# Shaping a minibinder for an Undibacterium substrate-binding protein

The binder covers a mixed surface on a transporter substrate-binding domain-containing protein from Undibacterium. One part presents a tryptophan among charged helical residues, another a strand with accessible backbone, and another a loop and helix bearing both hydrophobic and polar side chains.

Target sequence: MKIHYQFLPLSLVLMLSNFVYASSGAQTHLKFCFEDELQFPWTKPDGSGLTIELLKRVEERLGERFEFIAKPWKRCQEEVSNGVLDGYFGAAFSEERQQFSVYPRSPEGKIDVDSALHVDQTRIFLRRDTAVTWDGKNLRHVNTPILVQRGYLIGNILSKQGYKIREVRTVHEGLRLLAAGESEVAILPGVEAQSLVQQDLQFNKLLQIHPLTYTSLPLYLAISRHRYQKDAKRFDAIWNAIKSIRNSSSYQQEVDAIYVRLKTDKSPNVK

Starting binder, 72 residues: MRTLFHVLQSLSATATDEEIKEAVREFFAGQTPEERAREKRDAQEQLEEMFAPNPEGREYIMSLVRAVYAEM

This is the structural model for those sequences.
Amino acid sequence: MKIHYQFLPLSLVLMLSNFVYASSGAQTHLKFCFEDELQFPWTKPDGSGLTIELLKRVEERLGERFEFIAKPWKRCQEEVSNGVLDGYFGAAFSEERQQFSVYPRSPEGKIDVDSALHVDQTRIFLRRDTAVTWDGKNLRHVNTPILVQRGYLIGNILSKQGYKIREVRTVHEGLRLLAAGESEVAILPGVEAQSLVQQDLQFNKLLQIHPLTYTSLPLYLAISRHRYQKDAKRFDAIWNAIKSIRNSSSYQQEVDAIYVRLKTDKSPNVK
Amino acid sequence: MRTLFHVLQSLSATATDEEIKEAVREFFAGQTPEERAREKRDAQEQLEEMFAPNPEGREYIMSLVRAVYAEM
């Protein structure tokens, strides 16, 4: 009969600390400010718009929670500068704004336009049978007035450059006159006009969209510098999700349906 | 609470040089000297990006802004 004694080593009396990892805390929801004036189709004061729809898809992808807050534009900037709000959107880049907020950057350190929420642009719409050309600086062979939408700075600029202009009240009026041959060239807001050319069989048949834009202004989600310094990886992920979703074919196919839904709102559009 | 850039964007396509200047003058009248300088720089940077392919367009607008700025 052999008896084996096992000595438990004294080191087996290690107190396993029931150390609850101090989690980094539950992530708080983020507060993003936007201008309380109508910026159709991007934002409406009621918290709807194409930009809001994009940011809701970012919420879903990342499991984030955003609160969208409509305020006067300068109050958005002030409250972001003071760290009261996490960010603001619809923001063009400037050196002044970079002093209190952070914009998305490429690995090379340049502002990353692909991470913009949208690019506010005007585009050149042409009859397919026109001799008009655009090289990025000059329109050539323009023999008819250029159609421009009322309330756009570009009309003043074109007129000063010596072009004849004809003002239209709506984008659709501009496209209709172009398609009727009353002009050979229109410079119109790209989102609305491109959507109409793609949806209308006559416009699609008669008109083309020049591949070079007339004007282009990328608009960003800009993050409070104070907030970014505390949690840069969180906001970098948000910008990466914006870039990924905005450039996806599935989102681009949804944009027209979202735009149509926004136009059926009974609230008047103000430009 | 609007910015100078927003005021410029809202101008009628047929606004004259004097109408543009008057809109700018009205905007600046409600600003401190530091605010005017900040708003002018901010608008210039946005116009530089917006009109990158066509610098003559932004120079026209900024020449009117600078003329009003110098009055004050």

All structures and binding effects here come from computation rather than measurement. Each step changes the binder and is compared with the current lead, the best design so far, which at first is the starting binder.

## The target strand and the hydrophobic patch

Step 1 is M1L+L11R+M50I. Binder loop residues M1 and L11 only graze the target, while M50, in helix 3, rests on target T215 and L217 and pairs its backbone with S216. What is the expected affinity change?

Prediction: A large decrease. The variant has no reliable pose. Branched isoleucine may fit poorly against the strand, or arginine may be unwelcome near target L153, but the effects cannot be separated.

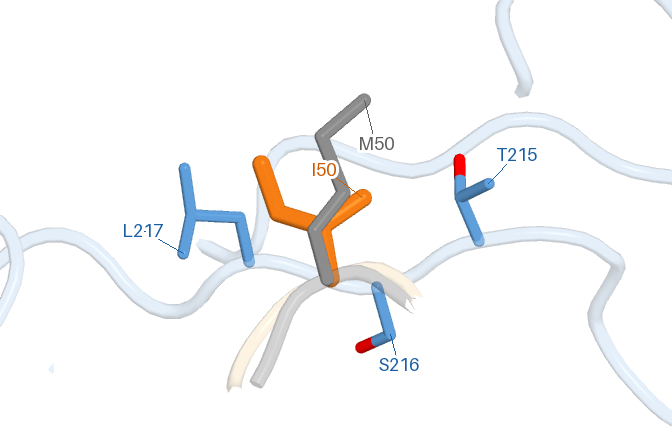
M50I overlaid on the earlier pose, with the old side chain gray, the new one orange and target T215, S216 and L217 blue. Throughout, dashed lines are the polar contacts of just the one model drawn; the text counts only contacts that most of the models share.

Step 2 is A13G+D17L+I61Y. Binder A13 touches target G155 and E167 and hydrogen-bonds to N156. Binder D17 forms a salt bridge with target K160, and binder I61 lies against target L153 and I157. Verdict on these changes?

Prediction: Strongly detrimental. The binder cannot be placed with confidence. A lost charge pair and crowding by tyrosine are both plausible causes.

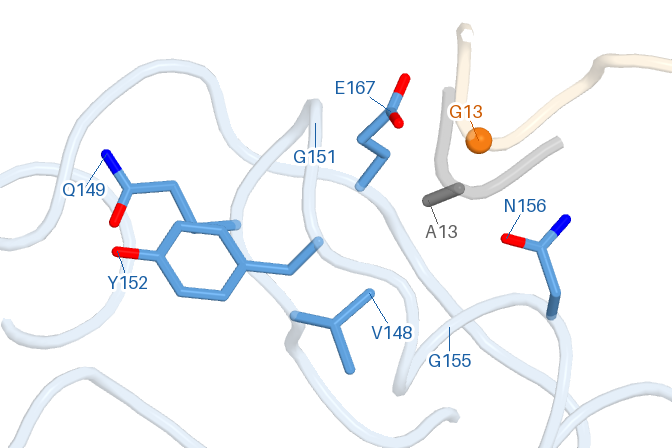
A13G overlaid on the earlier pose, near target G155, N156 and E167.

Step 3 is I61E, replacing the helix 4 isoleucine that meets target L153 and I157. Would this variant be a stronger or weaker candidate for binding?

Prediction: Much weaker, it seems. No dependable pose emerges. Burying a carboxylate against hydrophobic side chains probably strips away its water without supplying a partner.

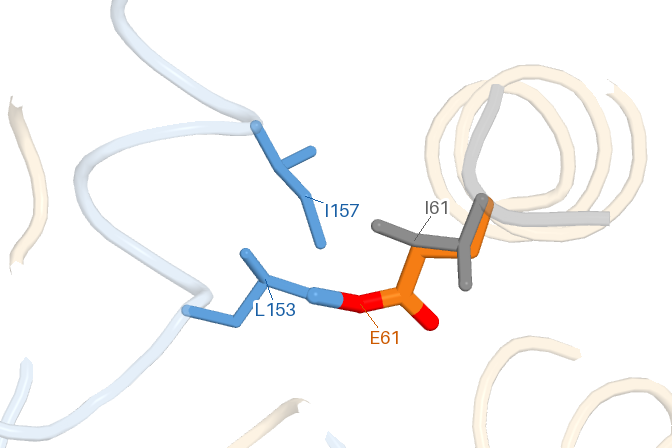
I61E beside target L153 and I157.

Step 4 is F51Y. This helix 3 phenylalanine nestles against target I154, I157 and T215. With the change made, would you call the result a stronger or weaker binder?

Prediction: Weaker. The pose is uncertain. Tyrosine adds only a hydroxyl, so this largely nonpolar site may lack the room or the hydrogen-bond partner for one.

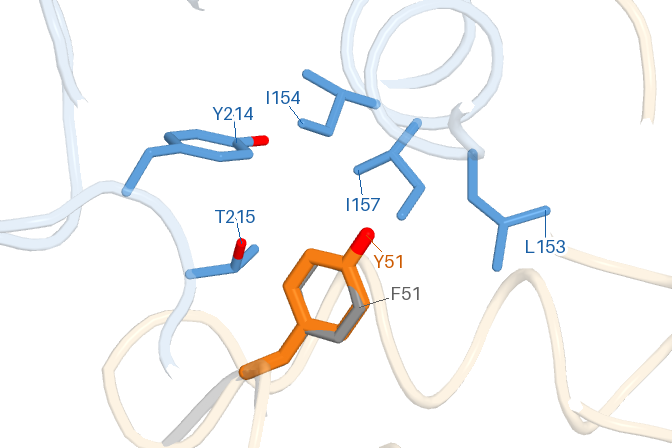
F51Y among target I154, I157 and T215.

## The binder's loops and their partners

Step 5 is A13G alone, removing the methyl group from the residue touching target G155 and E167. In the computational model, does it tighten or loosen the complex?

Prediction: Neither; the variant fares about the same, and the starting binder remains the current lead. Glycine keeps the backbone hydrogen bonds to target N156 and adds one to E167. The methyl appears dispensable, so the loss in step 2 probably involves D17L, I61Y or the combination.

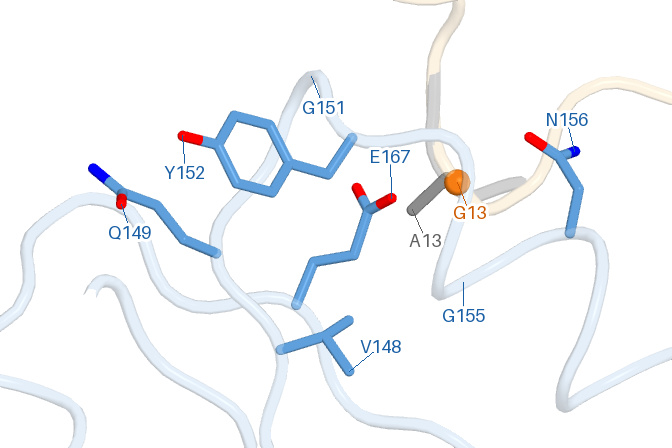
A13G near target G155, N156 and E167.

Step 6 is T3D+L11V+E49Q. Binder T3 only brushes target W73, K74 and Q77, and binder L11 skims target G151, Y152 and L153. Binder E49, in helix 3, rests on target L217 and P218. Can you tell whether binding gets worse or better?

Prediction: Much better, most likely, and this variant becomes the current lead. Binder D3 forms a salt bridge with target R97 and both touches and hydrogen-bonds to W73. Binder V11 settles against target L153. Binder Q49 keeps contact with target L217 and hydrogen-bonds to the F93 backbone; unlike a carboxylate, its amide can donate such a bond. Charge pairing, closer packing and hydrogen bonding may all contribute, but no change can be credited alone.

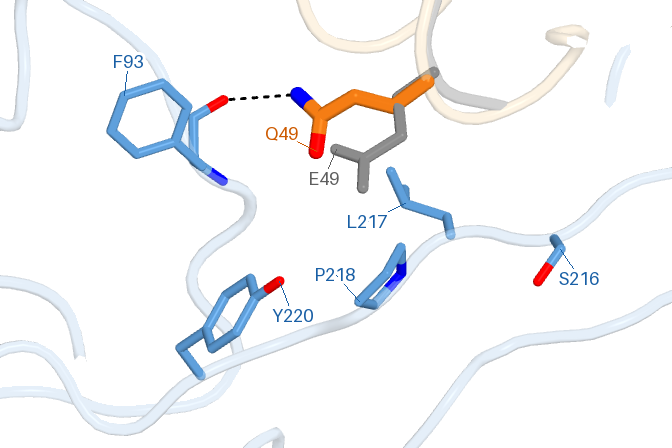
E49Q with target F93, L217 and P218.

Step 7 is A13Y. In the current lead, A13 touches target E167 and bonds through its backbone to target N156 and E167. What affinity change is expected?

Prediction: None to speak of, so alanine stays. Tyrosine lies across target G155, I165 and E167 and keeps a backbone bond to N156. Binder R2, Q9 and S12 lose contacts, which may offset the added packing.

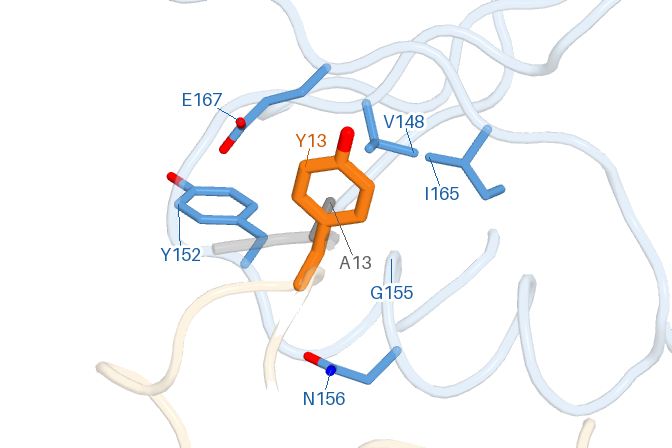
A13Y beside target G155, N156, I165 and E167.

Step 8 is D3M+V11E+S12Y. Binder D3 engages target W73 and R97, V11 meets target L153, and S12 hydrogen-bonds to target E167. Verdict on this combination?

Prediction: Highly detrimental. There is no trustworthy pose to inspect. Methionine cannot form the salt bridge, glutamate puts charge beside a leucine, and tyrosine is much bulkier than serine. Any of these could be responsible.

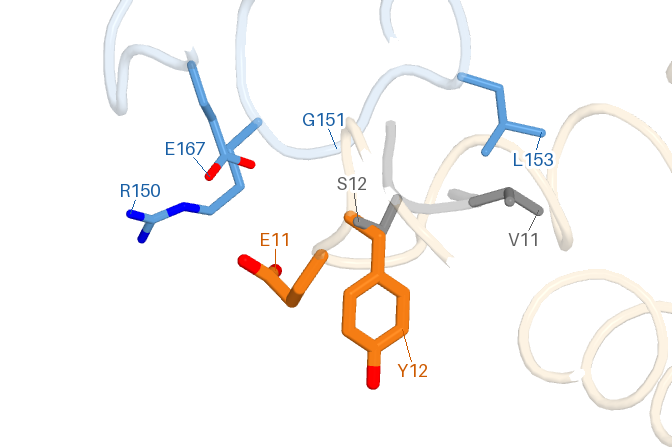
S12Y and V11E near target R150, G151, L153 and E167.

Step 9 is A13T+F51L+G57M. Binder A13 contacts target N156 and E167, F51 leans on target I157 and T215, and G57, in helix 4, scarcely reaches target I157. Would this be a stronger or weaker candidate?

Prediction: Weaker, it seems. Binder T13 adds contacts with target R150, Y152 and G155, and M57 reaches target I157 and Y214, but binder L51 only grazes target T215. The added contacts may not repay the loss of the aromatic ring, although binder L8, Q9 and S12 also lose contacts.

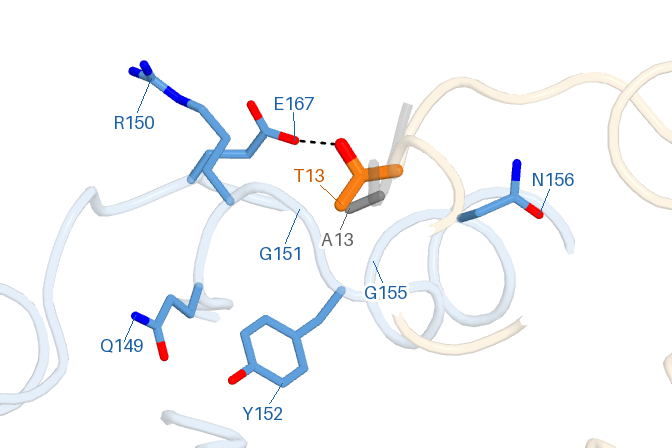
A13T with target R150, Y152, G155, N156 and E167.

Step 10 is D3Y+L8T+G57L. Binder D3 holds target W73 and R97, while G57 lies just at the edge of target I157. Binder L8, in helix 1, touches target L153 and shares a backbone hydrogen bond with Y152. If these changes were made, would you call the binder stronger or weaker?

Prediction: Far weaker. Its placement is unresolved. Losing the salt bridge, shrinking a hydrophobic contact and adding bulk in helix 4 are all possible reasons.

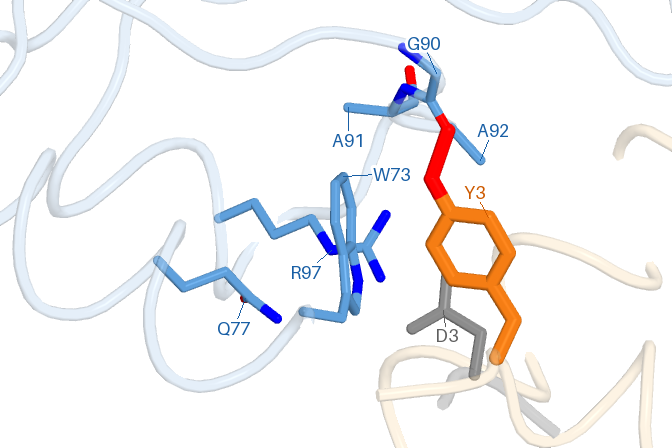
D3Y near target W73, Q77 and R97.

## The charged region of the target

Step 11 is R41K+E45H+Q49Y, all in helix 3. Binder R41 pairs with target E96, and binder E45 lies against target S94 and the like-charged E95. Binder Q49 bonds to the target F93 backbone and touches L217. In the model, does the complex tighten or loosen?

Prediction: It loosens. Binder K41 keeps the salt bridge, and H45 keeps the packing and a bond to the target E95 backbone. Binder Y49 touches target P218 in place of its former partners, and binder D3 loses its packing against target W73. The missing bond to target F93 is a plausible cause, though Q49Y is not tested alone.

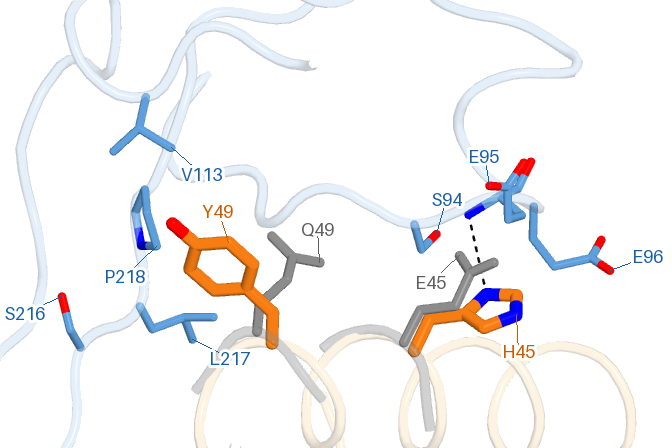
E45H and Q49Y with target S94, E95, L217 and P218.

Step 12 is D3E, lengthening the acid that contacts target W73 and R97 by one methylene. Can you tell whether binding gets worse or better?

Prediction: Worse, most likely. Glutamate keeps the same interactions, while binder R2 gains contacts and M50 loses one with target Y152. The contacts do not clearly explain the result; the more flexible side chain may cost more to hold in place.

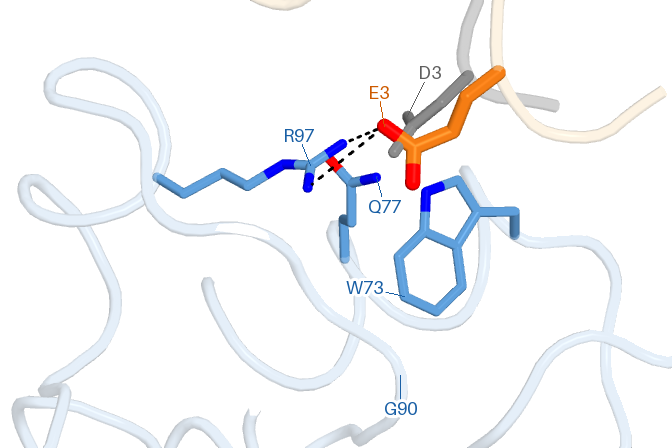
D3E beside target W73, Q77, G90 and R97.

## Around the target's hydrophobic loop and helix

Step 13 is I20E. This helix 2 isoleucine sits against target L153 and N156. What is the expected change in affinity?

Prediction: A decrease. Glutamate hydrogen-bonds to target N156 but leaves L153, and binder A15 loses its backbone bond to target N156. As at binder position 61, charge seems a poor replacement for hydrophobic packing.

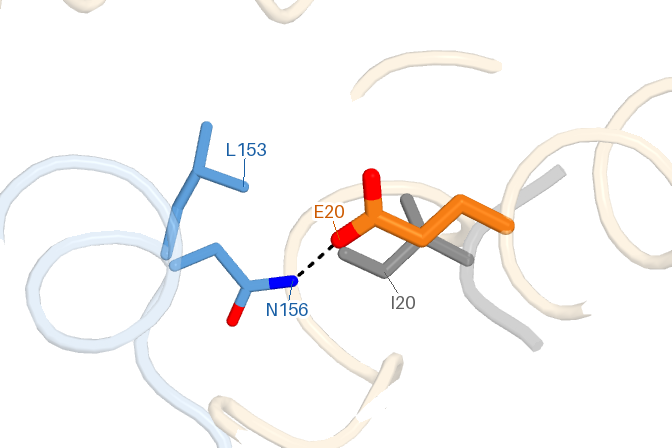
I20E with target L153 and N156.

Step 14 is F5V, shrinking the helix 1 residue that touches target Y152 and L217. Verdict on F5V?

Prediction: Neutral, and it is not carried forward. Valine only brushes target L153. Contacts shift elsewhere, and new hydrogen bonds from binder V11 and D17 to target Y152 may compensate for those lost.

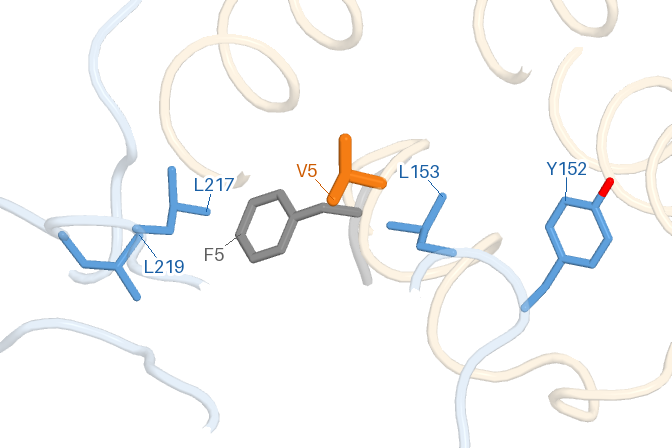
F5V near target Y152, L153 and L217.

Step 15 is F5V+V11F+A15Y. Binder F5 meets target Y152 and L217, V11 rests on target L153, and the backbone of loop residue A15 bonds to target N156. Would this variant be a stronger or weaker candidate?

Prediction: Much weaker, it seems. Binder V5 has no lasting contact, and Y15 keeps the backbone bond. Binder F11 makes backbone bonds to target Y152 and L153 but loses the packing there, and binder L8, Q9 and M50 also lose packing on that loop. Since F5V alone is neutral, the new aromatic rings may disturb the fit, perhaps together with it.

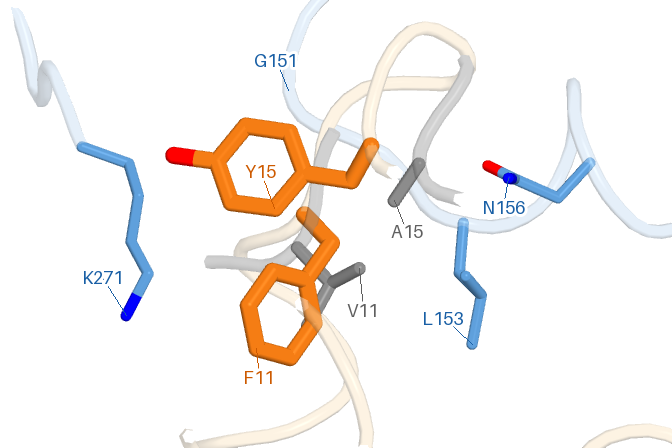
V11F and A15Y near target G151, L153 and N156.

Step 16 is R58A. This helix 4 arginine has no persistent contact with the target. With alanine there, would you call the binder stronger or weaker?

Prediction: Stronger, and this becomes the current lead. Alanine hardly reaches target I157. Binder R41 gains packing against target E96, while binder R2 and Y60 lose some contact, so the contacts offer no clear explanation. Alanine may stabilize the helix or remove an unhelpful charge near the hydrophobic patch.

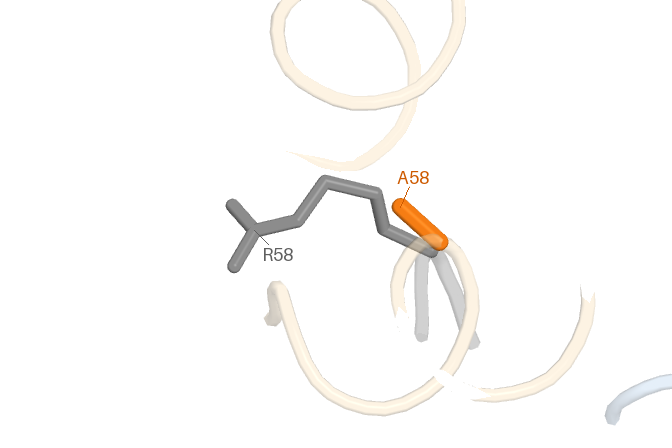
R58A, with no target residue close enough to be drawn.

## The whole interface

The best design overall carries T3D+L11V+E49Q+R58A. It is predicted to bind far better than the start, with a confidently modelled interface.

Final sequence: MRDLFHVLQSVSATATDEEIKEAVREFFAGQTPEERAREKRDAQEQLEQMFAPNPEGAEYIMSLVRAVYAEM

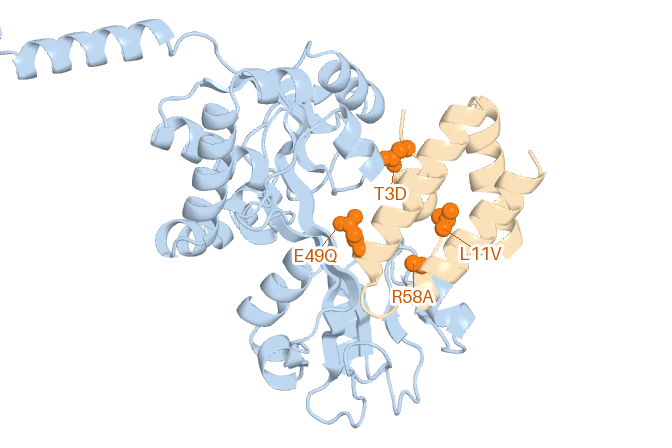
The final complex, with the target pale blue, the binder pale orange and side chains that differ from the start as orange spheres.

The predictions favor nonpolar side chains over target L153 and I157: binder F51 and I61, supported by L8 and I20, and probably a compact residue such as valine at 11. Along the target strand, binder M50 pairs its backbone with target S216, while the amide of binder Q49 reaches the nearby target F93 backbone. At binder position 3, the short aspartate suits target W73 and R97 better than glutamate does. Binder E39, R41 and D42 supply further salt bridges, to target K74, E96 and R97 respectively.

Alanine is favored over arginine at binder position 58, while positions 5 and 13 tolerate the single changes tried. The predictions argue against acids at 20 and 61 and a hydroxyl on the ring at 51. Less certainly, since these come in combinations, they also disfavor charged or aromatic residues at 11, a smaller side chain at 51, and losing the acid at 3 or the amide at 49.